# Nanobody swaps at a helical site on an acyl-CoA dehydrogenase

This site on a Rhodospirillales acyl-CoA dehydrogenase poses a problem of mixed chemistry. Its helices and loops set aromatic and aliphatic side chains among charged ones, so a binder must cover nonpolar surface without leaving charges stripped of water and unpaired. All structures and changes in binding here are predictions, not measurements.

Target sequence: MVGRSAVIRRQLTLAINAALGDETRYAAKLQAGGDFGAAKLAWAAIAEIRLALGSCASHDDDVYALHLGESLMDKRRDYLDLWDDPDGIGTSSFSRILDLVDSVT

Starting nanobody (VHH): QVQLVESGGGLVQAGGSLRLSCAASGSSFSIDVVGWYRQAPGKQREVVATSISPRIIKYADSVKGRFTISRDNDKNTVDLQMNNLKPEDTADYYCRAAFIDSSFSLYSYWGQGTQVTVSS

Computed backbone of the complex, before any changes:
Amino acid sequence: MVGRSAVIRRQLTLAINAALGDETRYAAKLQAGGDFGAAKLAWAAIAEIRLALGSCASHDDDVYALHLGESLMDKRRDYLDLWDDPDGIGTSSFSRILDLVDSVT
Amino acid sequence: QVQLVESGGGLVQAGGSLRLSCAASGSSFSIDVVGWYRQAPGKQREVVATSISPRIIKYADSVKGRFTISRDNDKNTVDLQMNNLKPEDTADYYCRAAFIDSSFSLYSYWGQGTQVTVSS
């Protein structure tokens, strides 16, 4: 029987992957519409989120969401400082994933 | 290593114009995102203008209609044209540029600043 923390982590991971699918479709739509600069920024945010998922994979289940949240908050700050718009391209991608992390912490 | 150098600051009378330029040094360098920021004495640094892409440009309300950000592909520079300057525009002006590499990692750099003084 898997523990409660392992179930929460698995459900969080599935939700994040579904949200990244939506973010990927958004980035692809920007690129198809010819807004290559905005698409590149959206792709960069998606890549940074996936990197954080991979780098946090070795944490124990009961602290996984905390460490992932800290890593994503640091990366979101980089984008916020650059754009100074919490709803801006890239920043909003981090915010969406952080909302999922916060829902289980 | 990328370095950003601002130029074009100086003293100008109210109603006048200045053109600031930000030159990026570094071979094969292409700026993806650029912004102009300013800091008046005793105040926090604030965003003046940002260009996330050629189509997405945002200005602070206090400068909208007076300032224009533009890119010069031949010189690999980013300019801020400042028209109808007011004493409240007096500040140190900084450019910030970011690029996204082929691995989609974001890197950003600040310039050293150039001072703009607008006399009444």

Numbering is sequential along each chain, with no antibody scheme. Each mutant is made from and compared with the reference, the best design so far. The first reference is the starting nanobody, which the model cannot place reliably on the target.

## Val33Ser and Ile100Tyr

These swaps put hydroxyl-bearing side chains at aliphatic positions in the binding loops CDR1 and CDR3, whose starting contacts are unknown. Predicted affinity is lower. The mutant also lacks a dependable pose, so contacts cannot explain the loss.

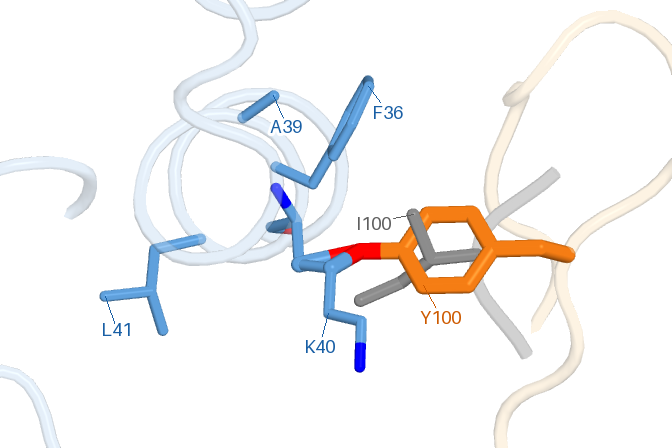
Ile100Tyr is shown near target Phe36, Ala39, Lys40 and Leu41, with the old binder laid onto the new pose, the old side chain gray, the new one orange and target residues blue. Throughout, dashed lines are the polar contacts of just the one model drawn; the description keeps to bonds found in a majority of the models.

## Ile100Ser

Binder Ile100, with no known partners, becomes a small, polar serine. The mutant scores below the reference. Its placement stays uncertain, and lost nonpolar surface is only a possible reason.

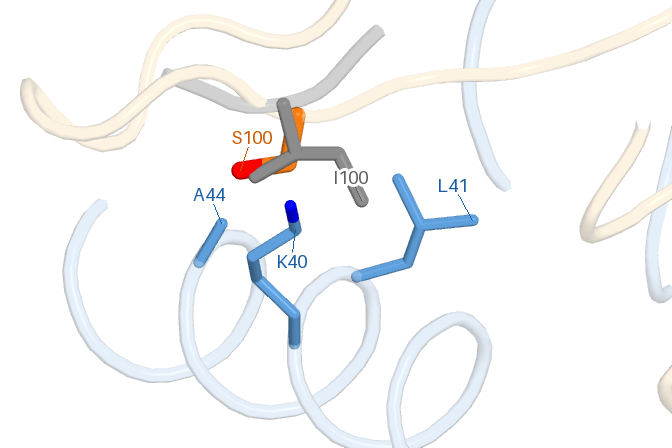
Ile100Ser is shown with target Lys40, Leu41 and Ala44.

## Phe104Gly

This swap removes the side chain of CDR3 Phe104, whose contacts are likewise undefined. It is predicted to diminish binding, and the starting design remains the reference. No reliable pose emerges to show whether the missing ring or a looser loop matters.

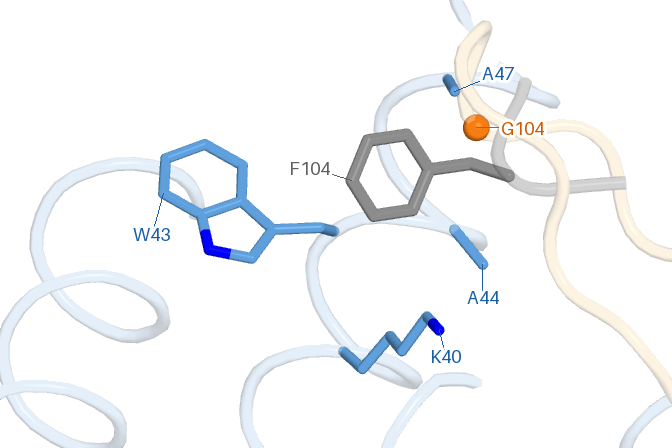
Phe104Gly is shown with target Lys40, Trp43, Ala44 and Ala47.

## Ile52Val

In CDR2, Ile52 has no established contacts, and valine shortens it by one carbon. The mutant is a better predicted binder and becomes the reference. It adopts a credible pose, with Val52 against target Leu41 and Trp83. The shorter side chain may let the loop settle on this hydrophobic patch.

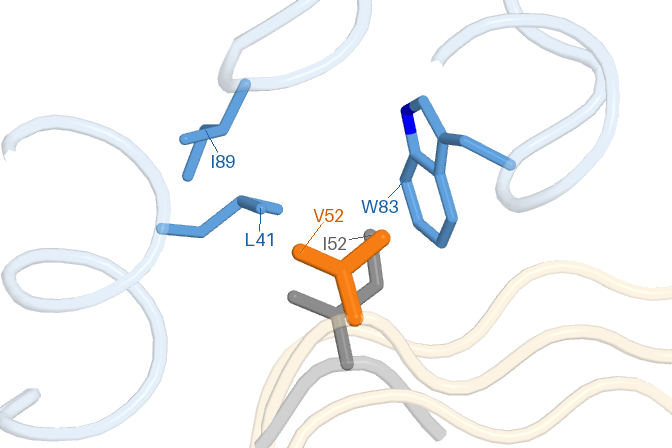
Ile52Val is shown with target Leu41, Trp83 and Ile89.

## Asp32Gln and Phe104Val

Binder Asp32, in CDR1, forms a salt bridge with target Lys40, while Phe104 rests on target Lys40, Trp43 and Ala44. With glutamine and valine in their places, predicted affinity is far lower. The pose becomes uncertain. Losing the charge, the ring or both could be responsible.

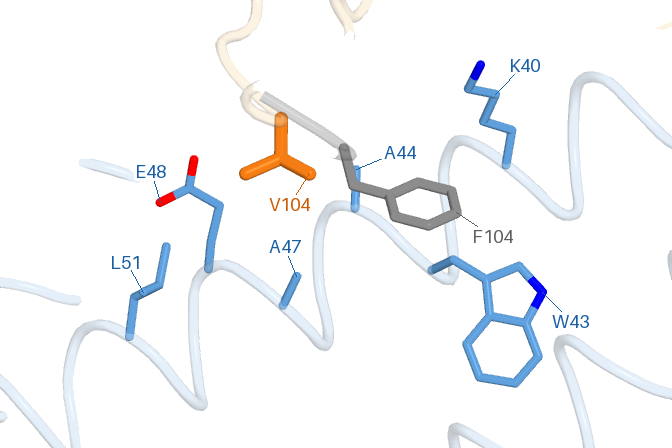
Phe104Val is shown with target Lys40, Trp43, Ala44, Ala47, Glu48 and Leu51.

## Phe104Gly on the Val52 background

Glycine again replaces binder Phe104, which now covers target Lys40, Trp43 and Ala44. The mutant scores far below the reference and cannot be placed with confidence. This isolated swap suggests that the ring anchors CDR3 on the helix, though glycine's flexibility may add to the cost.

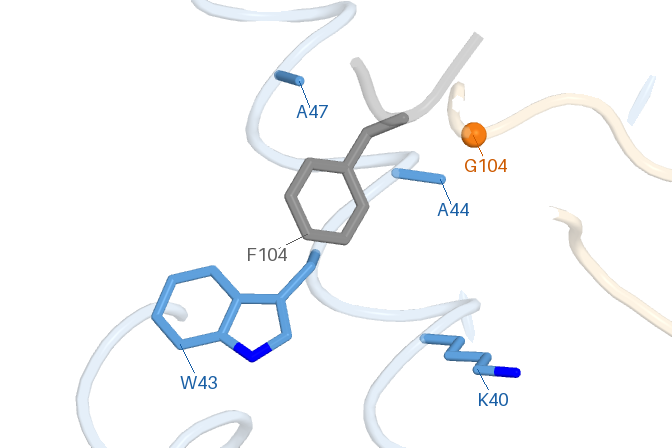
Phe104Gly appears beside target Lys40, Trp43, Ala44 and Ala47.

## Ile100Gly

Binder Ile100 lies against target Lys40, Leu41 and Ala44, with a backbone hydrogen bond to Lys40. With glycine here, the nanobody is much less likely to bind, by the model. No dependable pose remains. Glycine keeps the backbone groups, so lost packing or a floppier loop is the likelier cause.

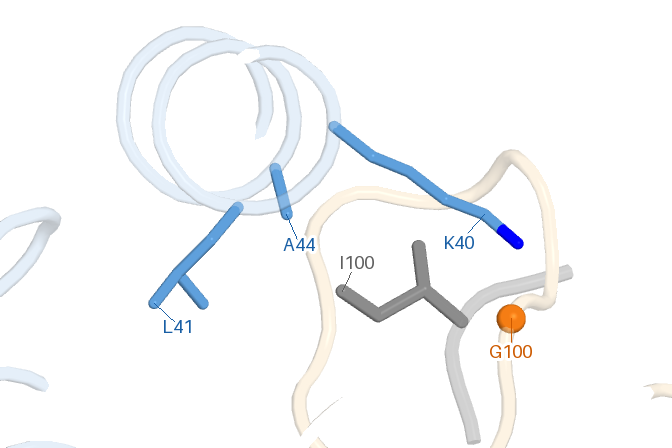
Ile100Gly is laid onto the earlier design's pose, with target Lys40, Leu41 and Ala44.

## Ser105Arg

Ser105 in CDR3 has no lasting contact with the target. Swapping it for arginine is predicted to boost binding, and the mutant becomes the reference. Arg105 reaches target Glu48 in a salt bridge, a plausible source of the gain. Elsewhere, binder Arg55 gains a hydrogen bond to the backbone of target Gly33, and binder Ile56 leaves target Trp83.

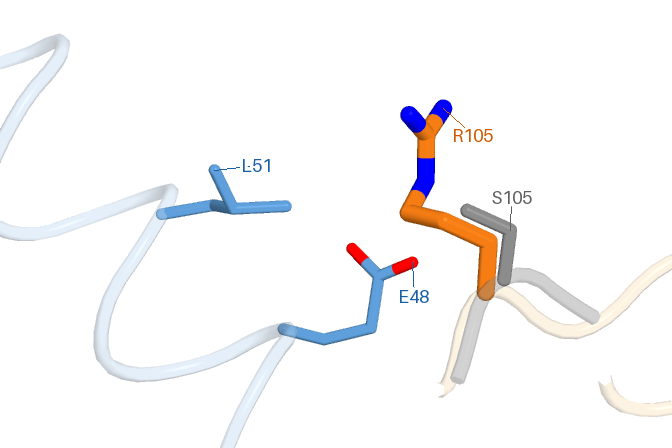
Ser105Arg is shown with target Glu48 and Leu51.

## Phe104Val and Leu106Tyr

These CDR3 swaps shrink Phe104, which touches target Lys40, Trp43 and Ala44, and enlarge Leu106, which touches target Tyr79 and Leu82. The result is a much poorer predicted binder, without a reliable pose. Valine may leave a gap or tyrosine may crowd its neighbours, but their effects cannot be separated.

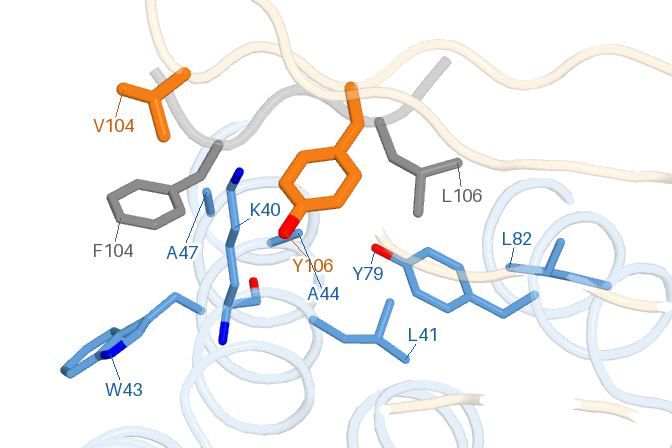
Leu106Tyr and Phe104Val are laid onto the earlier design's pose, with target Lys40, Leu41, Trp43, Ala44, Ala47, Tyr79 and Leu82.

## Leu106Ile

Binder Leu106, seated on target Tyr79 and Leu82, becomes its isomer, which branches nearer the backbone. Predicted affinity is much lower. Ile106 keeps target Tyr79 but trades Leu82 for Ala44. Binder Tyr37 loses its hydrogen bond to the target Leu82 backbone, while binder Arg96 gains a salt bridge with target Asp81. In this background, the rearrangement may cost more than the new charge pair returns.

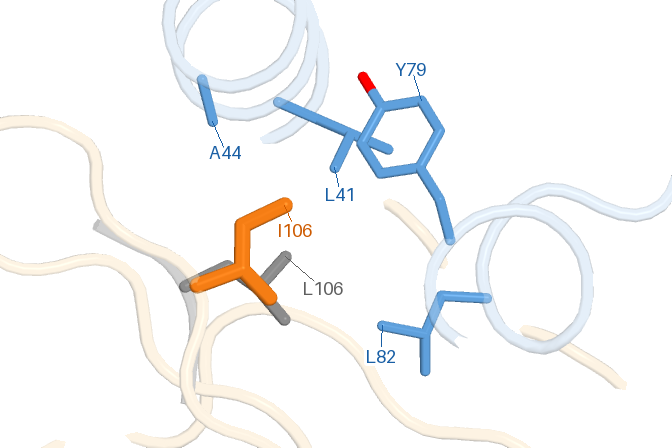
Leu106Ile is shown with target Leu41, Ala44, Tyr79 and Leu82.

## Phe29Gly and Ile56His

Glycine replaces CDR1 Phe29, which has no persistent partner, and histidine replaces CDR2 Ile56, which only grazes target Ala38 and Ile89. The mutant scores above the reference, and both swaps carry forward. His56 sits against those same residues and hydrogen-bonds to target Asp35, while binder Val52 picks up target Ala38. A polar ring plausibly suits this mixed patch, although Gly29 may also contribute.

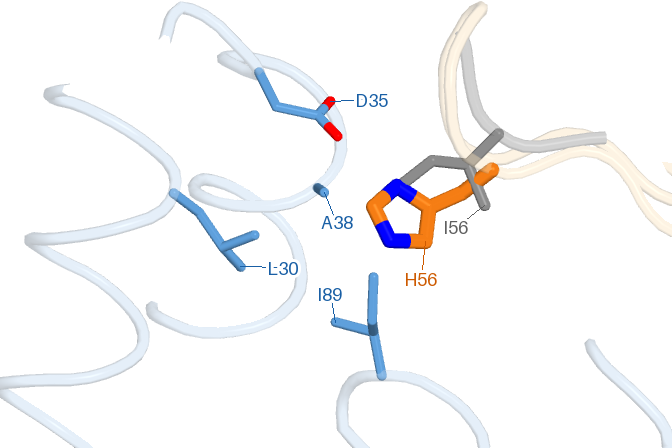
Ile56His is shown with target Leu30, Asp35, Ala38 and Ile89.

## Asp32Gly and Val33Asn

In CDR1, Asp32 pairs with target Lys40 and Val33 leans on target Leu41. Changing them to glycine and asparagine is predicted to diminish binding sharply. The model no longer settles on a pose. Removing the acid or putting an amide against a nonpolar surface could each explain this.

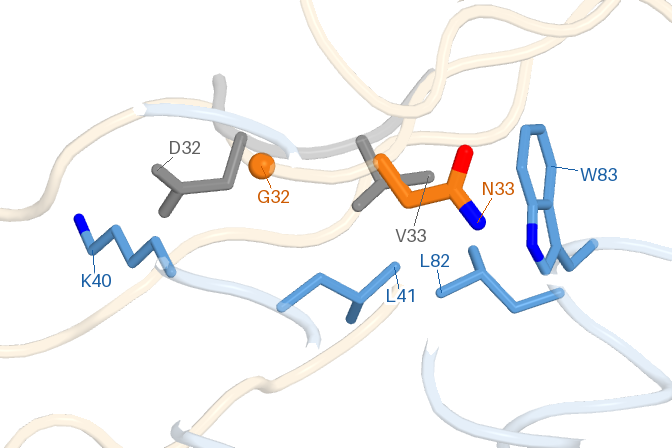
Val33Asn and Asp32Gly are laid onto the earlier design's pose, with target Lys40, Leu41, Leu82 and Trp83.

## Leu106Ile on the Gly29 and His56 background

Isoleucine again replaces binder Leu106, which still meets target Tyr79 and Leu82. The mutant is a poorer predicted binder. Yet Ile106 keeps those partners and binder Phe104 adds target Ala47, so the contacts do not account for the decline.

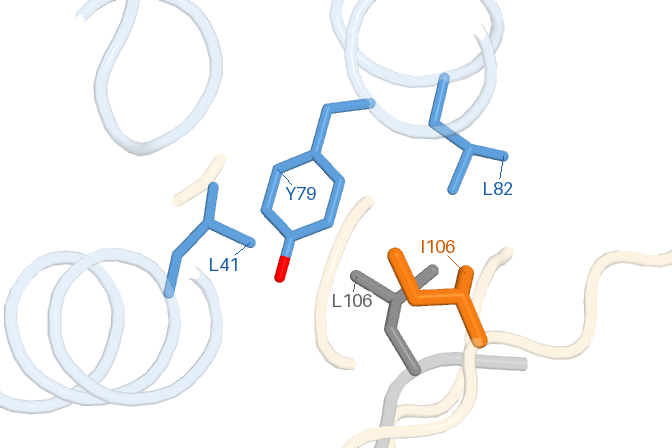
Leu106Ile is shown with target Leu41, Tyr79 and Leu82.

## Thr50Tyr and Phe104Trp

Larger aromatics replace CDR2 Thr50, which touches target Trp83, and CDR3 Phe104, now on target Trp43 and Ala44. Predicted affinity is higher, making this mutant the reference. Tyr50 retains target Trp83 and adds packing and a hydrogen bond with Asp85, while Trp104 extends its coverage to target Ala47. Binder framework residues Tyr37 and Val47 gain contact with target Trp83, as Val47 leaves target Asp84. Broader coverage probably helps, but neither swap can be credited alone.

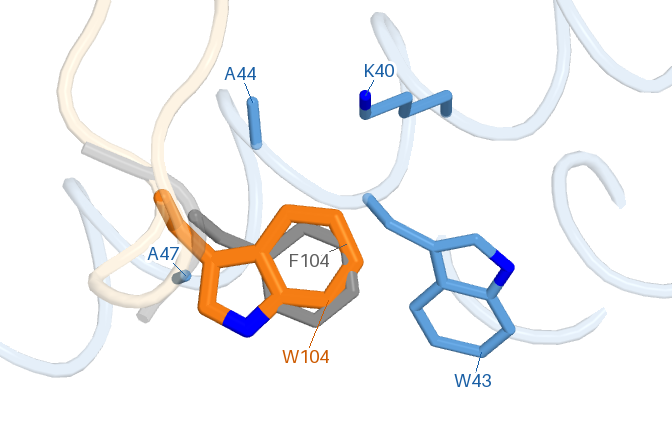
Phe104Trp is shown with target Lys40, Trp43, Ala44 and Ala47.

## Leu106Ile on the Tyr50 and Trp104 background

Binder Leu106, against target Tyr79 and Leu82, becomes isoleucine in this new setting. Predicted affinity is about unchanged, and the reference keeps leucine. Ile106 holds the same partners, though binder Val33 loses target Leu41. The cost of this swap seems to depend on the surrounding interface.

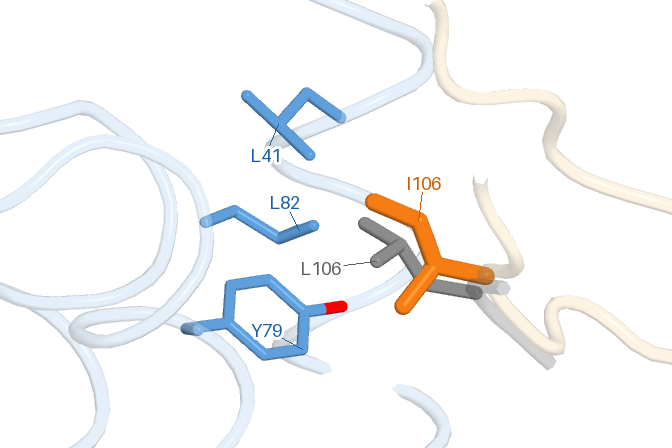
Leu106Ile appears beside target Leu41, Tyr79 and Leu82.

## Asp32Glu

This swap lengthens binder Asp32, the salt-bridge partner of target Lys40, by one methylene. The mutant scores far below the reference. Glu32 preserves both packing and salt bridge, so the contacts leave the drop unexplained. The longer, more flexible acid may need a strained conformation to make the same pair.

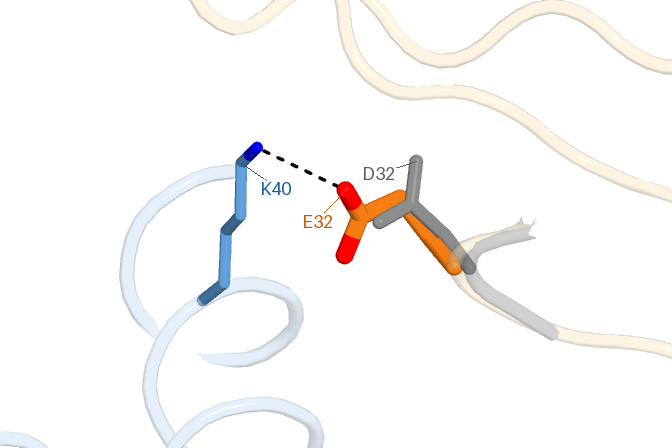
Asp32Glu is shown with target Lys40.

## Tyr50Ile and Ser108Phe

Isoleucine replaces binder Tyr50, which lies on target Trp83 and hydrogen-bonds to Asp85, and phenylalanine replaces CDR3 Ser108, which just brushes target Leu82. The mutant is less likely to bind, by the model. Ile50 keeps only target Trp83, while Phe108 meets target Asp78 and Leu82. Binder Val33, Tyr37 and Val47 lose target Trp83 as binder Val52 and His56 gain it. That reshuffle and the lost hydrogen bond may outweigh the added packing.

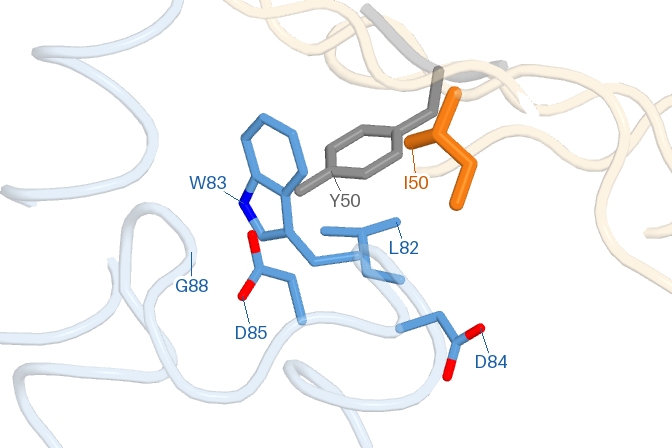
Tyr50Ile is shown with target Leu82, Trp83, Asp84, Asp85 and Gly88.

## Ser53Leu and Ile100Leu

Leucines replace CDR2 Ser53, which hydrogen-bonds to target Asp35, and CDR3 Ile100, which covers target Lys40, Leu41 and Ala44. Predicted affinity is far lower. Leu53 gives up Asp35 for a backbone-to-backbone hydrogen bond with target Gly37, while Leu100 keeps its predecessor's partners. The missing hydroxyl is a plausible cause, but altered branching at binder position 100 could matter too.

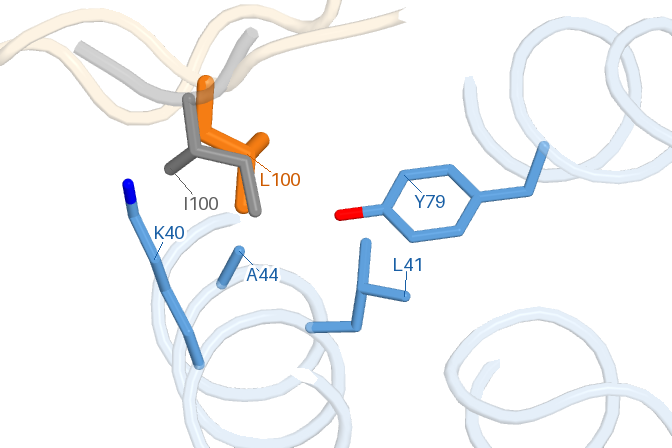
Ile100Leu is shown with target Lys40, Leu41, Ala44 and Tyr79.

## The design with Phe29Gly, Thr50Tyr, Ile52Val, Ile56His, Phe104Trp and Ser105Arg

The best design overall is the reference established by Thr50Tyr and Phe104Trp. It is a far better predicted binder than the start, with a confidently modelled interface.

Final sequence: QVQLVESGGGLVQAGGSLRLSCAASGSSGSIDVVGWYRQAPGKQREVVAYSVSPRHIKYADSVKGRFTISRDNDKNTVDLQMNNLKPEDTADYYCRAAFIDSSWRLYSYWGQGTQVTVSS

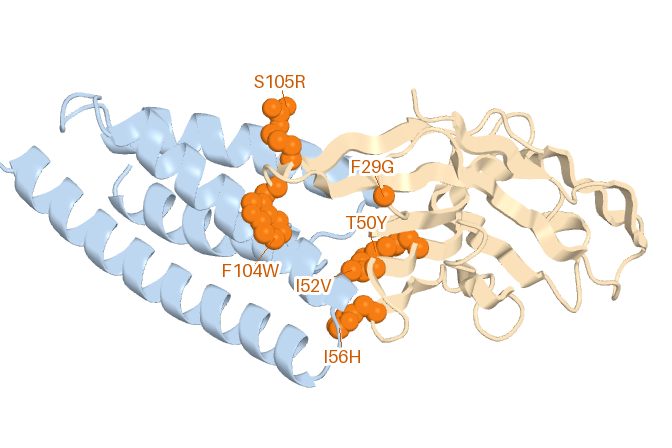
The whole final complex is shown with the target pale blue, the binder pale orange and side chains that differ from the start as orange spheres.

## What this target wants from a binder

The predictions favor substantial nonpolar side chains in CDR3: isoleucine at 100 over target Lys40, Leu41 and Ala44, an aromatic at 104 over target Trp43 and Ala44, and leucine at 106 against target Tyr79 and Leu82. Binder Val33, Tyr37, Val47 and Tyr50 surround target Trp83, and the compact Val52 fits against target Ala38 and Leu41.

Around this core, they favor matched polar partners. Binder Asp32 pairs with target Lys40, binder Ser53 and His56 hydrogen-bond to target Asp35, and binder Tyr50 and Lys58 engage target Asp85. Binder Tyr37 and Arg96 hydrogen-bond to the target backbone around Leu82, though like Lys58 they are untested by swaps. Arginine is favored over serine at binder position 105, but its role is uncertain: in the final model it lacks the bridge to target Glu48 and lies near the like-charged target Lys75.

The predictions argue against glycine at binder positions 100 and 104, serine at 100, and even the conservative glutamate at 32. Valine at 104, polar residues at 33 and leucine at 53 are suspect, although each appears only in paired swaps. Isoleucine at 106 at best matches leucine, so keeping the same contacts does not ensure the same predicted affinity.